A nanobody against a PH domain-containing protein from Rhodobacterales

An aspartate in a surface loop was the most distinctive residue of the site studied here, on a PH domain-containing protein from Rhodobacterales. It lay near a glutamine of the same loop and a helix bearing neighbouring asparagines. All structures and changes in binding described below were predicted, and none was measured.

Target sequence: MEKFNFIVDVMNNGPIERMESFVHEEFLFFKEYGMQDRGEWLSEIRELVEGDWQFKEPNLVAENEDVLVFNHIVLDDGQKFRVTAVNFSKDGQTWRLSTHRTLIKD

Starting nanobody (VHH) sequence: QVQLVESGGGLVQAGGSLRLSCAASERISSFRNMGWFRQAPGKEREFVAAIGLRGGSTDYADSVKGRFTISRDNNKNTISLQMNSLKPEDTAVYYCAAAVLNYDTDIEENYDHWGQGTQVTVSS

Backbone model:
């Protein structure tokens, strides 16, 4: 639960510099239609952290020294999604991230 | 101690408008979110609207979307709630609230500071 709570706090409240030491130099974020490296990802989340963005209903699924899985709610174009983030660690740092989203039907 | 003071409440006919204001004793930029909640007699306090103080993003309860507008004025150190097309069911005590940390804006437990409330009464 330590990594989960840390990530939620940094993304909600910042500063983003708290995250940088926890992100592996080889970090890759895999999206549905693309990929971001460490620099691209950190640049994007800096914009989120410096604005009003916040995790909605963050929920821990699993955490150990190798993996962190959690989900949260995203509203997009009036539709509600459950986004699942899967993080893998290398050398005690976040090394791979993928996200997948499922539409939540009313 | 942070103080929040609401003003602008009163009696108005259905279909009318009111503008509530909330003045803070500290710079509102020291908070991450501010918002309005309301409590009608015999009911639990409910979320009305919120504004993020870094980016100005807004959130509204479904019952007030399109009728109410939350705004901020950093120069006056206030937030405001413009209430249009008022209905008798909008009758309540309206409370201003401020949150130091950036969590779900529609959850009253996430707000650290609260005003004393201002009465809004909408007559038929």
């Amino acid at each position: 639960m330590e990594k989960f709570n840390f990530i939620v706090d940094v993304m909600n409240n910042g500063p983003i510099e708290r995250m940088e030491s926890f992100v592996h130099e080889e970090f890759l974020f895999f999206k549905e239609y693309g990929m971001q490296d460490r620099g691209e990802w950190l640049s994007e989340i800096r914009e989120l952290v410096e604005g009003d963005w916040q995790f909605k209903e963050p929920n821990l699924v699993a955490e150990n020294e190798d993996v962190l899985v959690f989900n949260h709610i995203v509203l997009d174009d009036g539709q509600k999604f459950r986004v699942t983030a899967v993080n893998f660690s290398k050398d005690g740092q976040t090394w791979r991230l993928s996200t997948h989203r499922t539409l939540i039907k009313d | 101690q942070v103080q929040l003071v609401e003003s602008g409440g009163g009696l108005v006919q259905a279909g009318g408008s009111l503008r509530l204001s909330c003045a803070a004793s500290e710079r509102i930029s020291s908070f991450r979110n501010m918002g309005w909640f309301r409590q009608a007699p015999g009911k639990e306090r409910e979320f009305v609207a919120a504004i993020g103080l870094r980016g100005g993003s807004t959130d509204y309860a479904d019952s007030v979307k399109g009728r109410f507008t939350i705004s901020r004025d950093n120069n006056k150190n206030t937030i405001s709630l413009q209430m249009n097309s008022l209905k008798p069911e909008d009758t309540a005590v309206y409370y201003c609230a401020a949150a130091v940390l950036n969590y779900d804006t529609d959850i009253e437990e996430n707000y650290d500071h609260w005003g004393q409330g201002t009465q809004v009464t909408v007559s038929s």

Residues are numbered sequentially along each chain, without an antibody numbering scheme. In the starting model, the binder's CDR2 gathered around target Asp52, CDR3 ran past target Asn12, Asn13 and Gln54, and Arg32 of CDR1 hydrogen-bonded to the backbone of target Asn12 and Gly51. Every mutation was made in the binder and judged against the running best, initially the starting design.

Trial 1. Y103F removed the hydroxyl from a CDR3 tyrosine whose backbone hydrogen-bonded to target Gln54. The variant ranked lower and had no reliable pose. Phenylalanine can make the same backbone bond, so that contact did not explain the loss, although the result suggested a role for the hydroxyl.

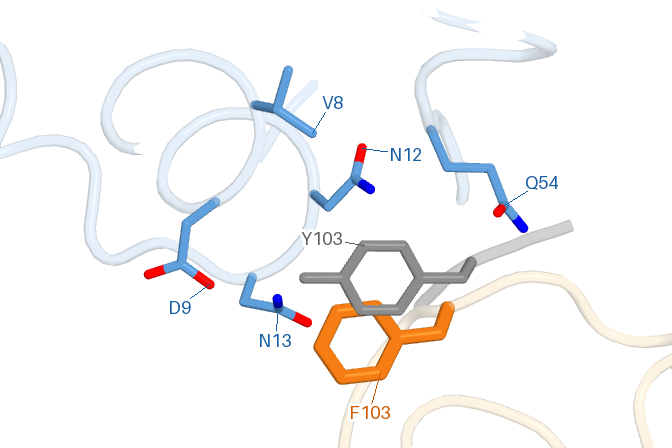
Y103F near target Val8, Asp9, Asn12, Asn13 and Gln54, with the old side chain in gray, the new one in orange and the target's residues in blue. Dashes in these pictures mark polar contacts in a single prediction; some don't hold up in repeat predictions, and the text doesn't count them.

Trial 2. L53R placed arginine in CDR2, where leucine had only grazed target Asp52. By the model, this variant was less likely to bind. It could not be placed with confidence, so a positive charge near the aspartate was apparently not enough to help.

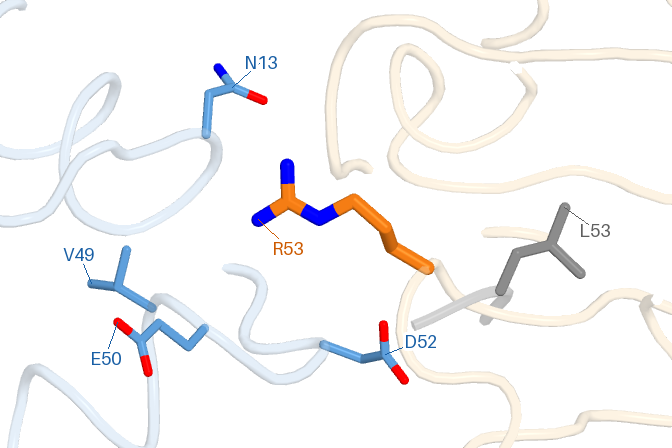
L53R with target Asn13, Val49, Glu50 and Asp52.

Trial 3. L53K exchanged the same leucine, at the fringe of target Asp52, for lysine. It underperformed in silico, again without a dependable pose. Since both basic residues lost ground, leucine may have supported the shape of CDR2 in a way that long, charged side chains could not.

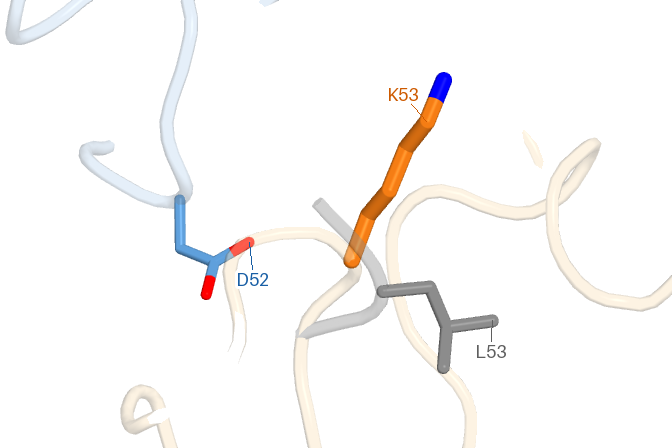
L53K beside target Asp52, with the variant laid onto the earlier design's pose.

Trial 4. L101R and D104E were introduced together in CDR3. Leu101 had packed against target Asn13, and the backbone of Asp104 had hydrogen-bonded to target Gln54. The modelled interface improved, and the pair became the running best. Arg101 formed a salt bridge with target Asp9. Glu104 kept the backbone bond, packed against target Lys56 and hydrogen-bonded to the backbone of target Glu57, while binder Asn102 stopped packing on Gln54. Charge pairing and glutamate's longer reach were both plausible benefits, but their contributions could not be separated.

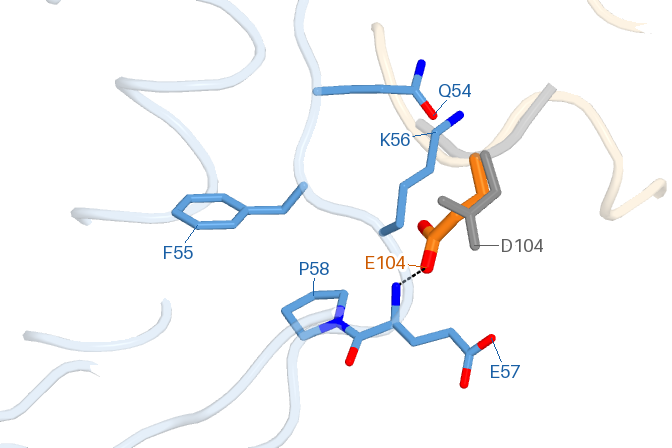
D104E with target Gln54, Phe55, Lys56, Glu57 and Pro58.

Trial 5. G56Y put a large ring on a CDR2 glycine whose backbone hydrogen-bonded to target Asp52. The design ranked far lower, and no credible pose emerged. Glycine permits tight turns and close approach, either of which tyrosine may have prevented.

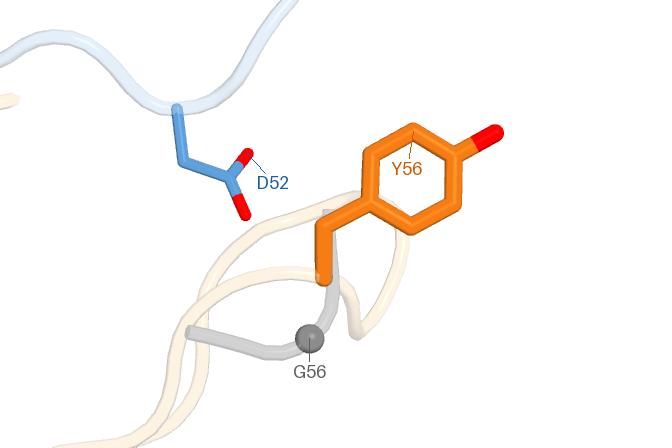
G56Y next to target Asp52.

Trial 6. T105S removed a methyl group from a CDR3 threonine that had made only marginal contact with target Gln54. The variant outperformed the running best in silico and replaced it. The backbone of Ser105 now hydrogen-bonded to Gln54, while that of binder Glu104 no longer did. The unbranched side chain perhaps let the loop settle more comfortably against the glutamine.

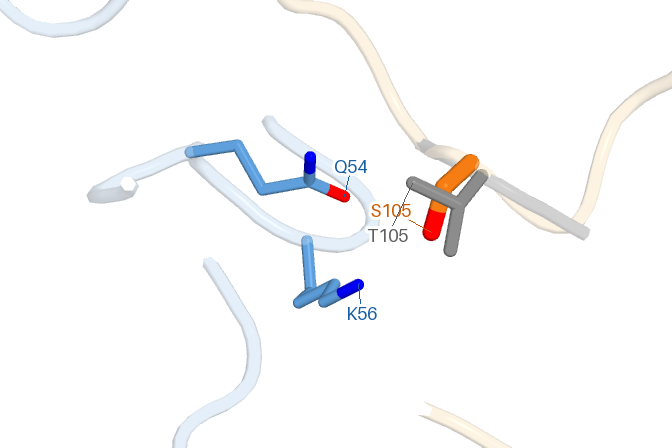
T105S with target Gln54 and Lys56.

Trial 7. E104A and S105H changed adjacent CDR3 residues. Glu104 had touched target Lys56 and the backbone of target Glu57, and Ser105 had bonded through its backbone to target Gln54. The modelled interface deteriorated sharply. His105 kept that bond and added packing and a side-chain hydrogen bond to Gln54, but Ala104 merely brushed the glutamine, and binder Arg54 lost a bond to the backbone of target Val49. The lost reach of glutamate, the bulk of histidine or both could have been responsible.

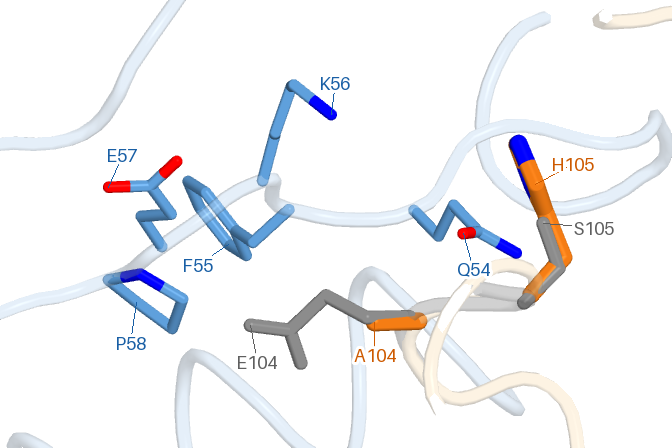
E104A and S105H with target Gln54, Phe55, Lys56, Glu57 and Pro58.

Trial 8. N33K lengthened and charged a CDR1 residue that had scarcely touched target Gln54. The model judged the variant much less likely to bind and gave it no firm pose. So faint a contact did not account for the drop, though lysine may have crowded the neighbouring binder loops.

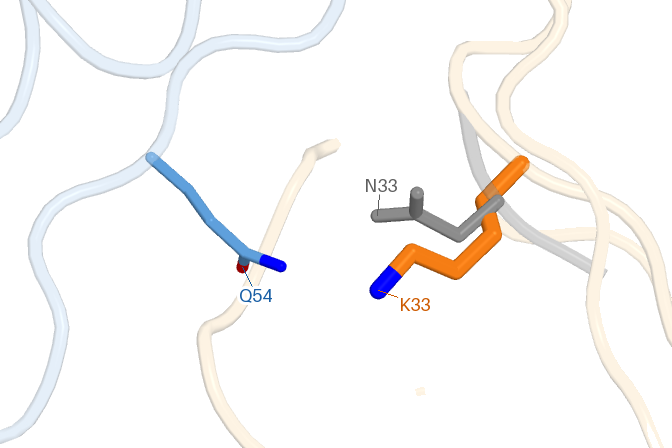
N33K near target Gln54.

Trial 9. N102A removed an amide from CDR3. The side chain of Asn102 had hydrogen-bonded to target Gln54 and to the backbone of target Asn12 and Trp53, while its own backbone bonded to target Asn12 and Asn13. The variant underperformed badly in silico, and its placement became uncertain. An amide both donates and accepts hydrogen bonds, and this one probably tied the target's helix and loop to CDR3 as a methyl group could not.

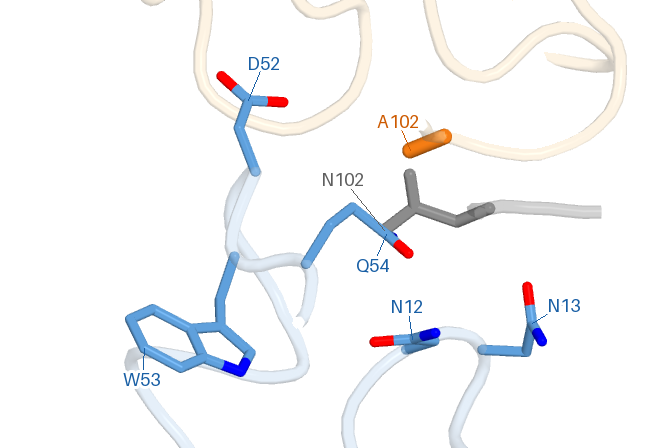
N102A with target Asn12, Asn13, Asp52, Trp53 and Gln54.

Trial 10. S57D introduced an acid in CDR2, where serine had packed on target Asp52 and hydrogen-bonded to it through both backbone and side chain. The ranking was essentially unchanged, and serine was retained. Asp57 preserved the packing and backbone bond but lost the side-chain bond and brought like charges together. This tolerance suggested that the backbone mattered more here than the hydroxyl.

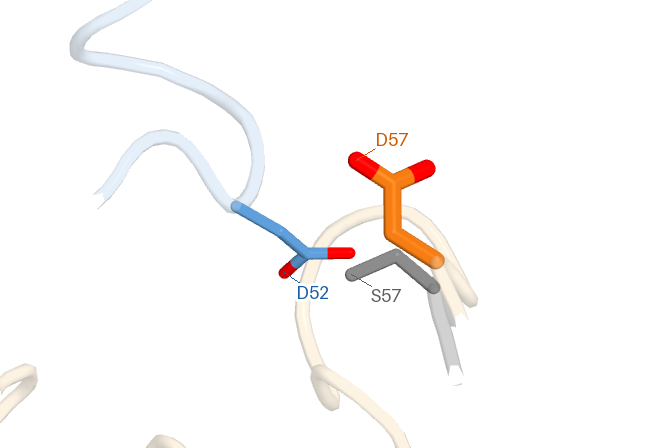
S57D beside target Asp52.

Trial 11. Y103L replaced the CDR3 tyrosine, which by this stage hydrogen-bonded to target Asp9 as well as bonding through its backbone to target Gln54. Binding became far less likely, by the model, and no trustworthy pose was found. Leucine lacked both the ring and the hydroxyl, and presumably could not engage the helix in the same way.

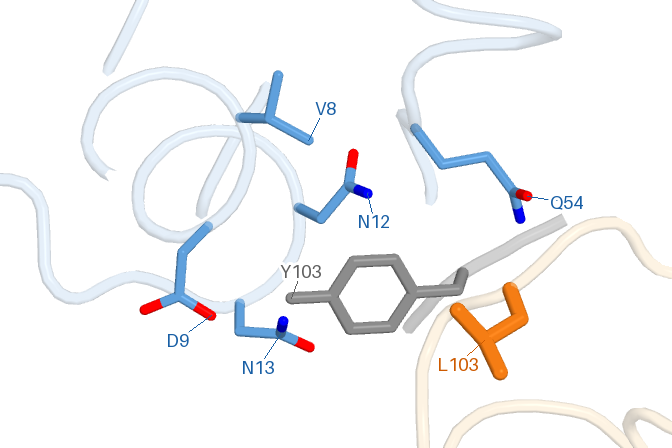
Y103L with target Val8, Asp9, Asn12, Asn13 and Gln54.

Trial 12. Y103R substituted arginine for that tyrosine, the partner of target Asp9 and Gln54. It ranked well below the running best. Only the backbone bond to Gln54 survived, and no salt bridge to Asp9 formed. A flexible cation seemed a poor substitute for a hydroxyl held in place by a rigid ring.

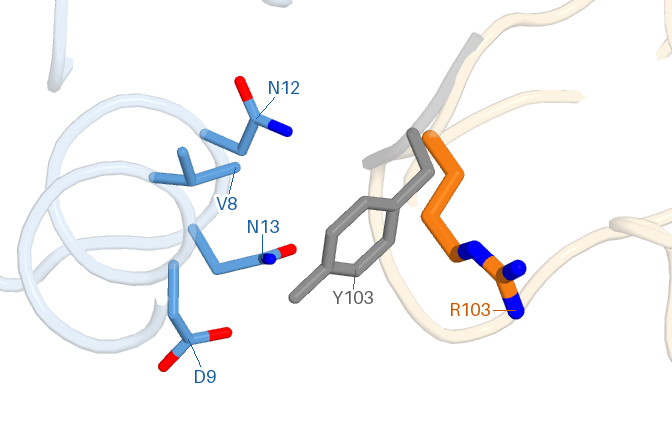
Y103R with target Val8, Asp9, Asn12 and Asn13.

Trial 13. R101H shortened the CDR3 residue that formed a salt bridge with target Asp9 and packed on target Asn13. The modelled interface deteriorated. His101 still lay against Asn13, but the salt bridge was gone. Histidine is shorter and mostly uncharged at neutral pH, so the result supported a contribution from arginine's charge and reach.

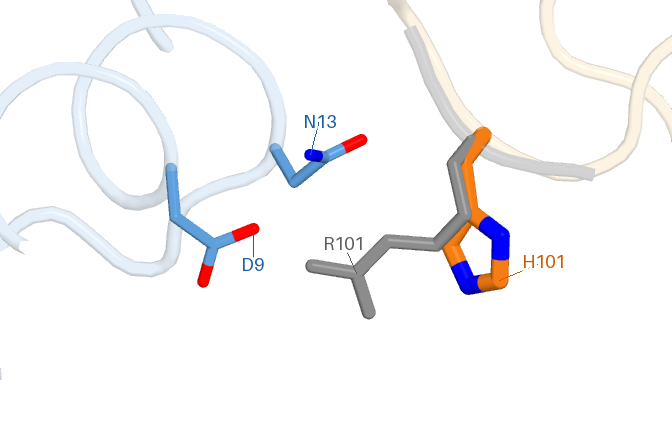
R101H with target Asp9 and Asn13.

Trial 14. Y103W enlarged the ring at the position where tyrosine hydrogen-bonded to target Asp9 and Gln54. The variant ranked lower. Trp103 packed against target Val8, Asp9 and Asn12 and kept the backbone bond to Gln54, but made no hydrogen bond to Asp9. The loss was milder than with leucine or arginine. Taken with the phenylalanine result, this implied that an aromatic ring supplied part of what was needed and tyrosine's hydroxyl the rest.

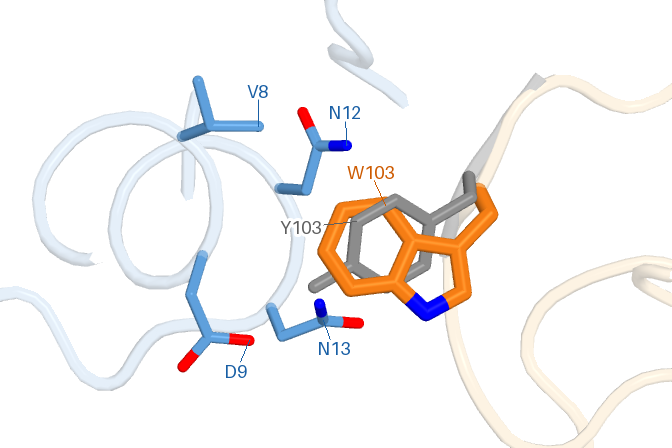
Y103W with target Val8, Asp9, Asn12 and Asn13.

Trial 15. R54H altered a CDR2 arginine that hydrogen-bonded to the backbone of target Val49, packed on target Gly51 and bonded through its own backbone to target Asp52. In silico the variant underperformed by a wide margin, without a convincing pose. Histidine was probably too short to lie across Gly51 and reach the Val49 carbonyl at the end of its helix.

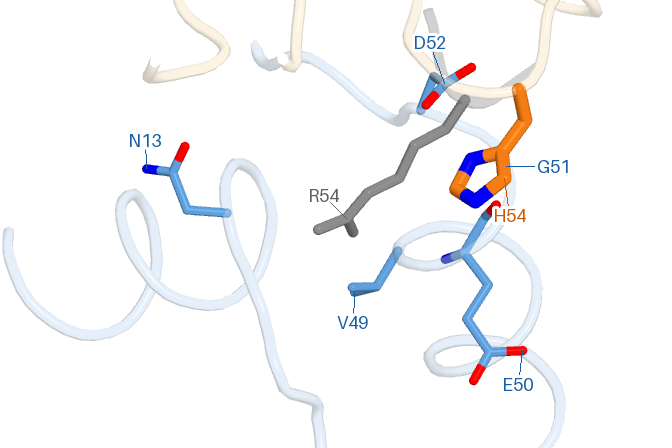
R54H with target Asn13, Val49, Glu50, Gly51 and Asp52.

Trial 16. S105I put a branched hydrophobic residue in place of the CDR3 serine whose backbone bonded to target Gln54. The model rated it less likely to bind. Ile105 kept that bond and binder Glu104 regained its own to Gln54, so the contacts offered no explanation. Isoleucine, like the original threonine, branches close to the backbone, which hinted that a small, unbranched residue fitted best.

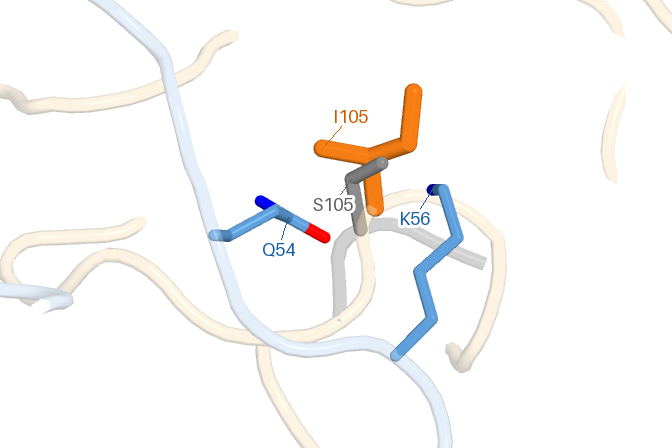
S105I with target Gln54 and Lys56.

Trial 17. G52R added a long, basic side chain to CDR2, where glycine had hardly touched target Asp52. The modelled interface improved greatly, and this design became the running best. Arg52 hydrogen-bonded to the backbone of Asp52 and packed on both Asp52 and target Gln54. Binder Asn102 regained its packing on Gln54, and binder Ser105 gained a side-chain bond to it. Arginine seemingly filled vacant space and steadied the glutamine against CDR3. This apparently outweighed its proximity to the like-charged target Lys56 and the loss of the bonds from binder Arg32 to target Gly51 and from binder Arg54 to Asp52.

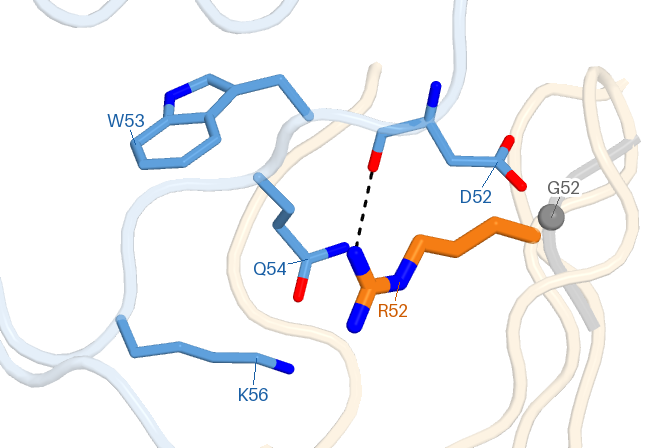
G52R with target Asp52, Trp53, Gln54 and Lys56.

Trial 18. G55P introduced proline at a CDR2 glycine whose backbone hydrogen-bonded to target Asp52. The variant fell far in the ranking and yielded no secure pose. Proline has no backbone amide hydrogen to donate and restricts the chain, so it probably disrupted the turn around the aspartate.

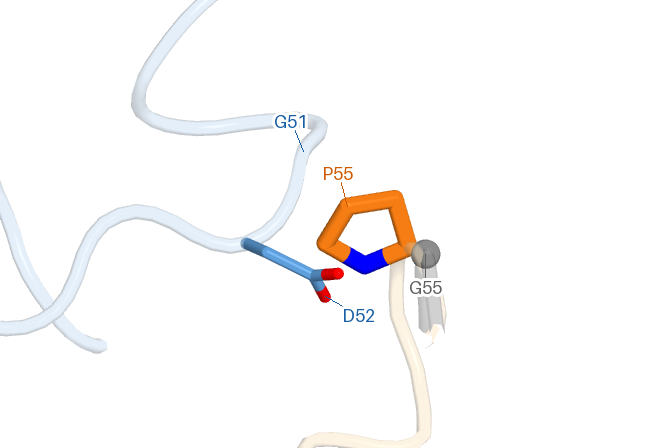
G55P near target Gly51 and Asp52, with the variant laid onto the earlier design's pose.

Trial 19. G55N and R101S were combined. The backbone of Gly55 had bonded to target Asp52, while Arg101 had paired with target Asp9, packed on target Asn13 and lain near the like-charged target Arg18. By the model, the variant was much less likely to bind, and its pose was unresolved. Asparagine may have disturbed the CDR2 turn and serine could not form the salt bridge, but neither effect was isolated.

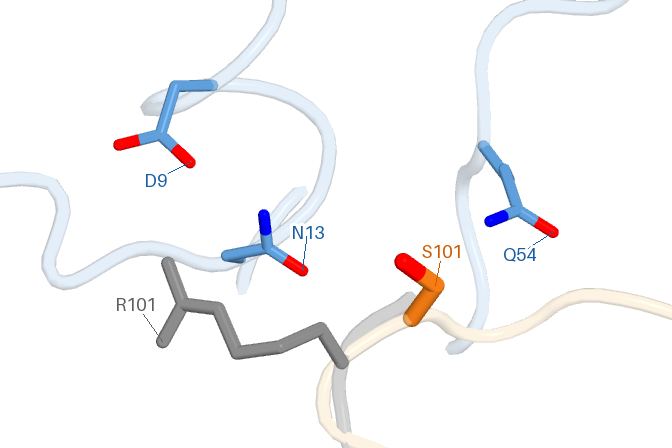
R101S with target Asp9, Asn13 and Gln54.

The best design overall came from trial 17 and carried G52R, L101R, D104E and T105S. It ranked far above the starting nanobody, and its interface was predicted with confidence.

Final sequence: QVQLVESGGGLVQAGGSLRLSCAASERISSFRNMGWFRQAPGKEREFVAAIRLRGGSTDYADSVKGRFTISRDNNKNTISLQMNSLKPEDTAVYYCAAAVRNYESDIEENYDHWGQGTQVTVSS

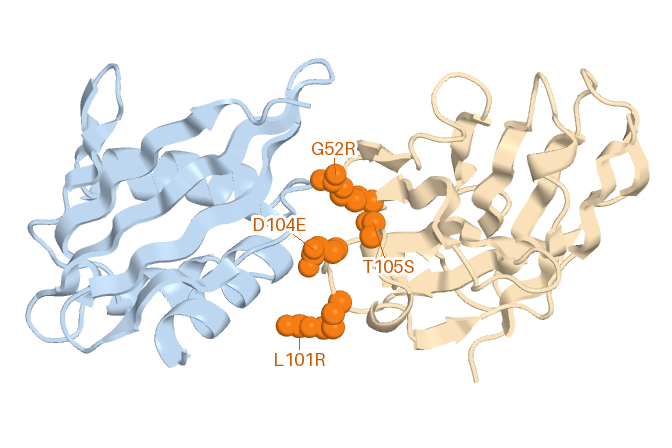
The whole final complex, with the target in pale blue, the binder in pale orange and the side chains that differ from the start as orange spheres.

Around target Asp52 and Gln54, the predictions favored close backbone contact reinforced by well-placed polar side chains. In CDR2 this meant glycines at binder positions 55 and 56, an arginine at 52 lying across both target residues, and another at 54 reaching the backbone of target Val49. Position 57 accepted serine or aspartate, and binder Asp59 formed a salt bridge with target Lys56 in the final model.

In CDR3, the predictions favored Arg101 and Tyr103 facing target Asp9, with the amide of Asn102 linking target Asn12 to Trp53 and Gln54. A small serine suited position 105. Glu104 reached target Lys56, Glu57 and Pro58, although its benefit was never tested alone. The changes to avoid were bulk or proline in the CDR2 glycine turn, shortening of binder Arg54, Arg101 or Asn102, branching at 105, and each tested replacement of Tyr103. Positive charge was disfavored at binder positions 33, 53 and 103, and appeared useful only where the side chain could reach a suitable partner.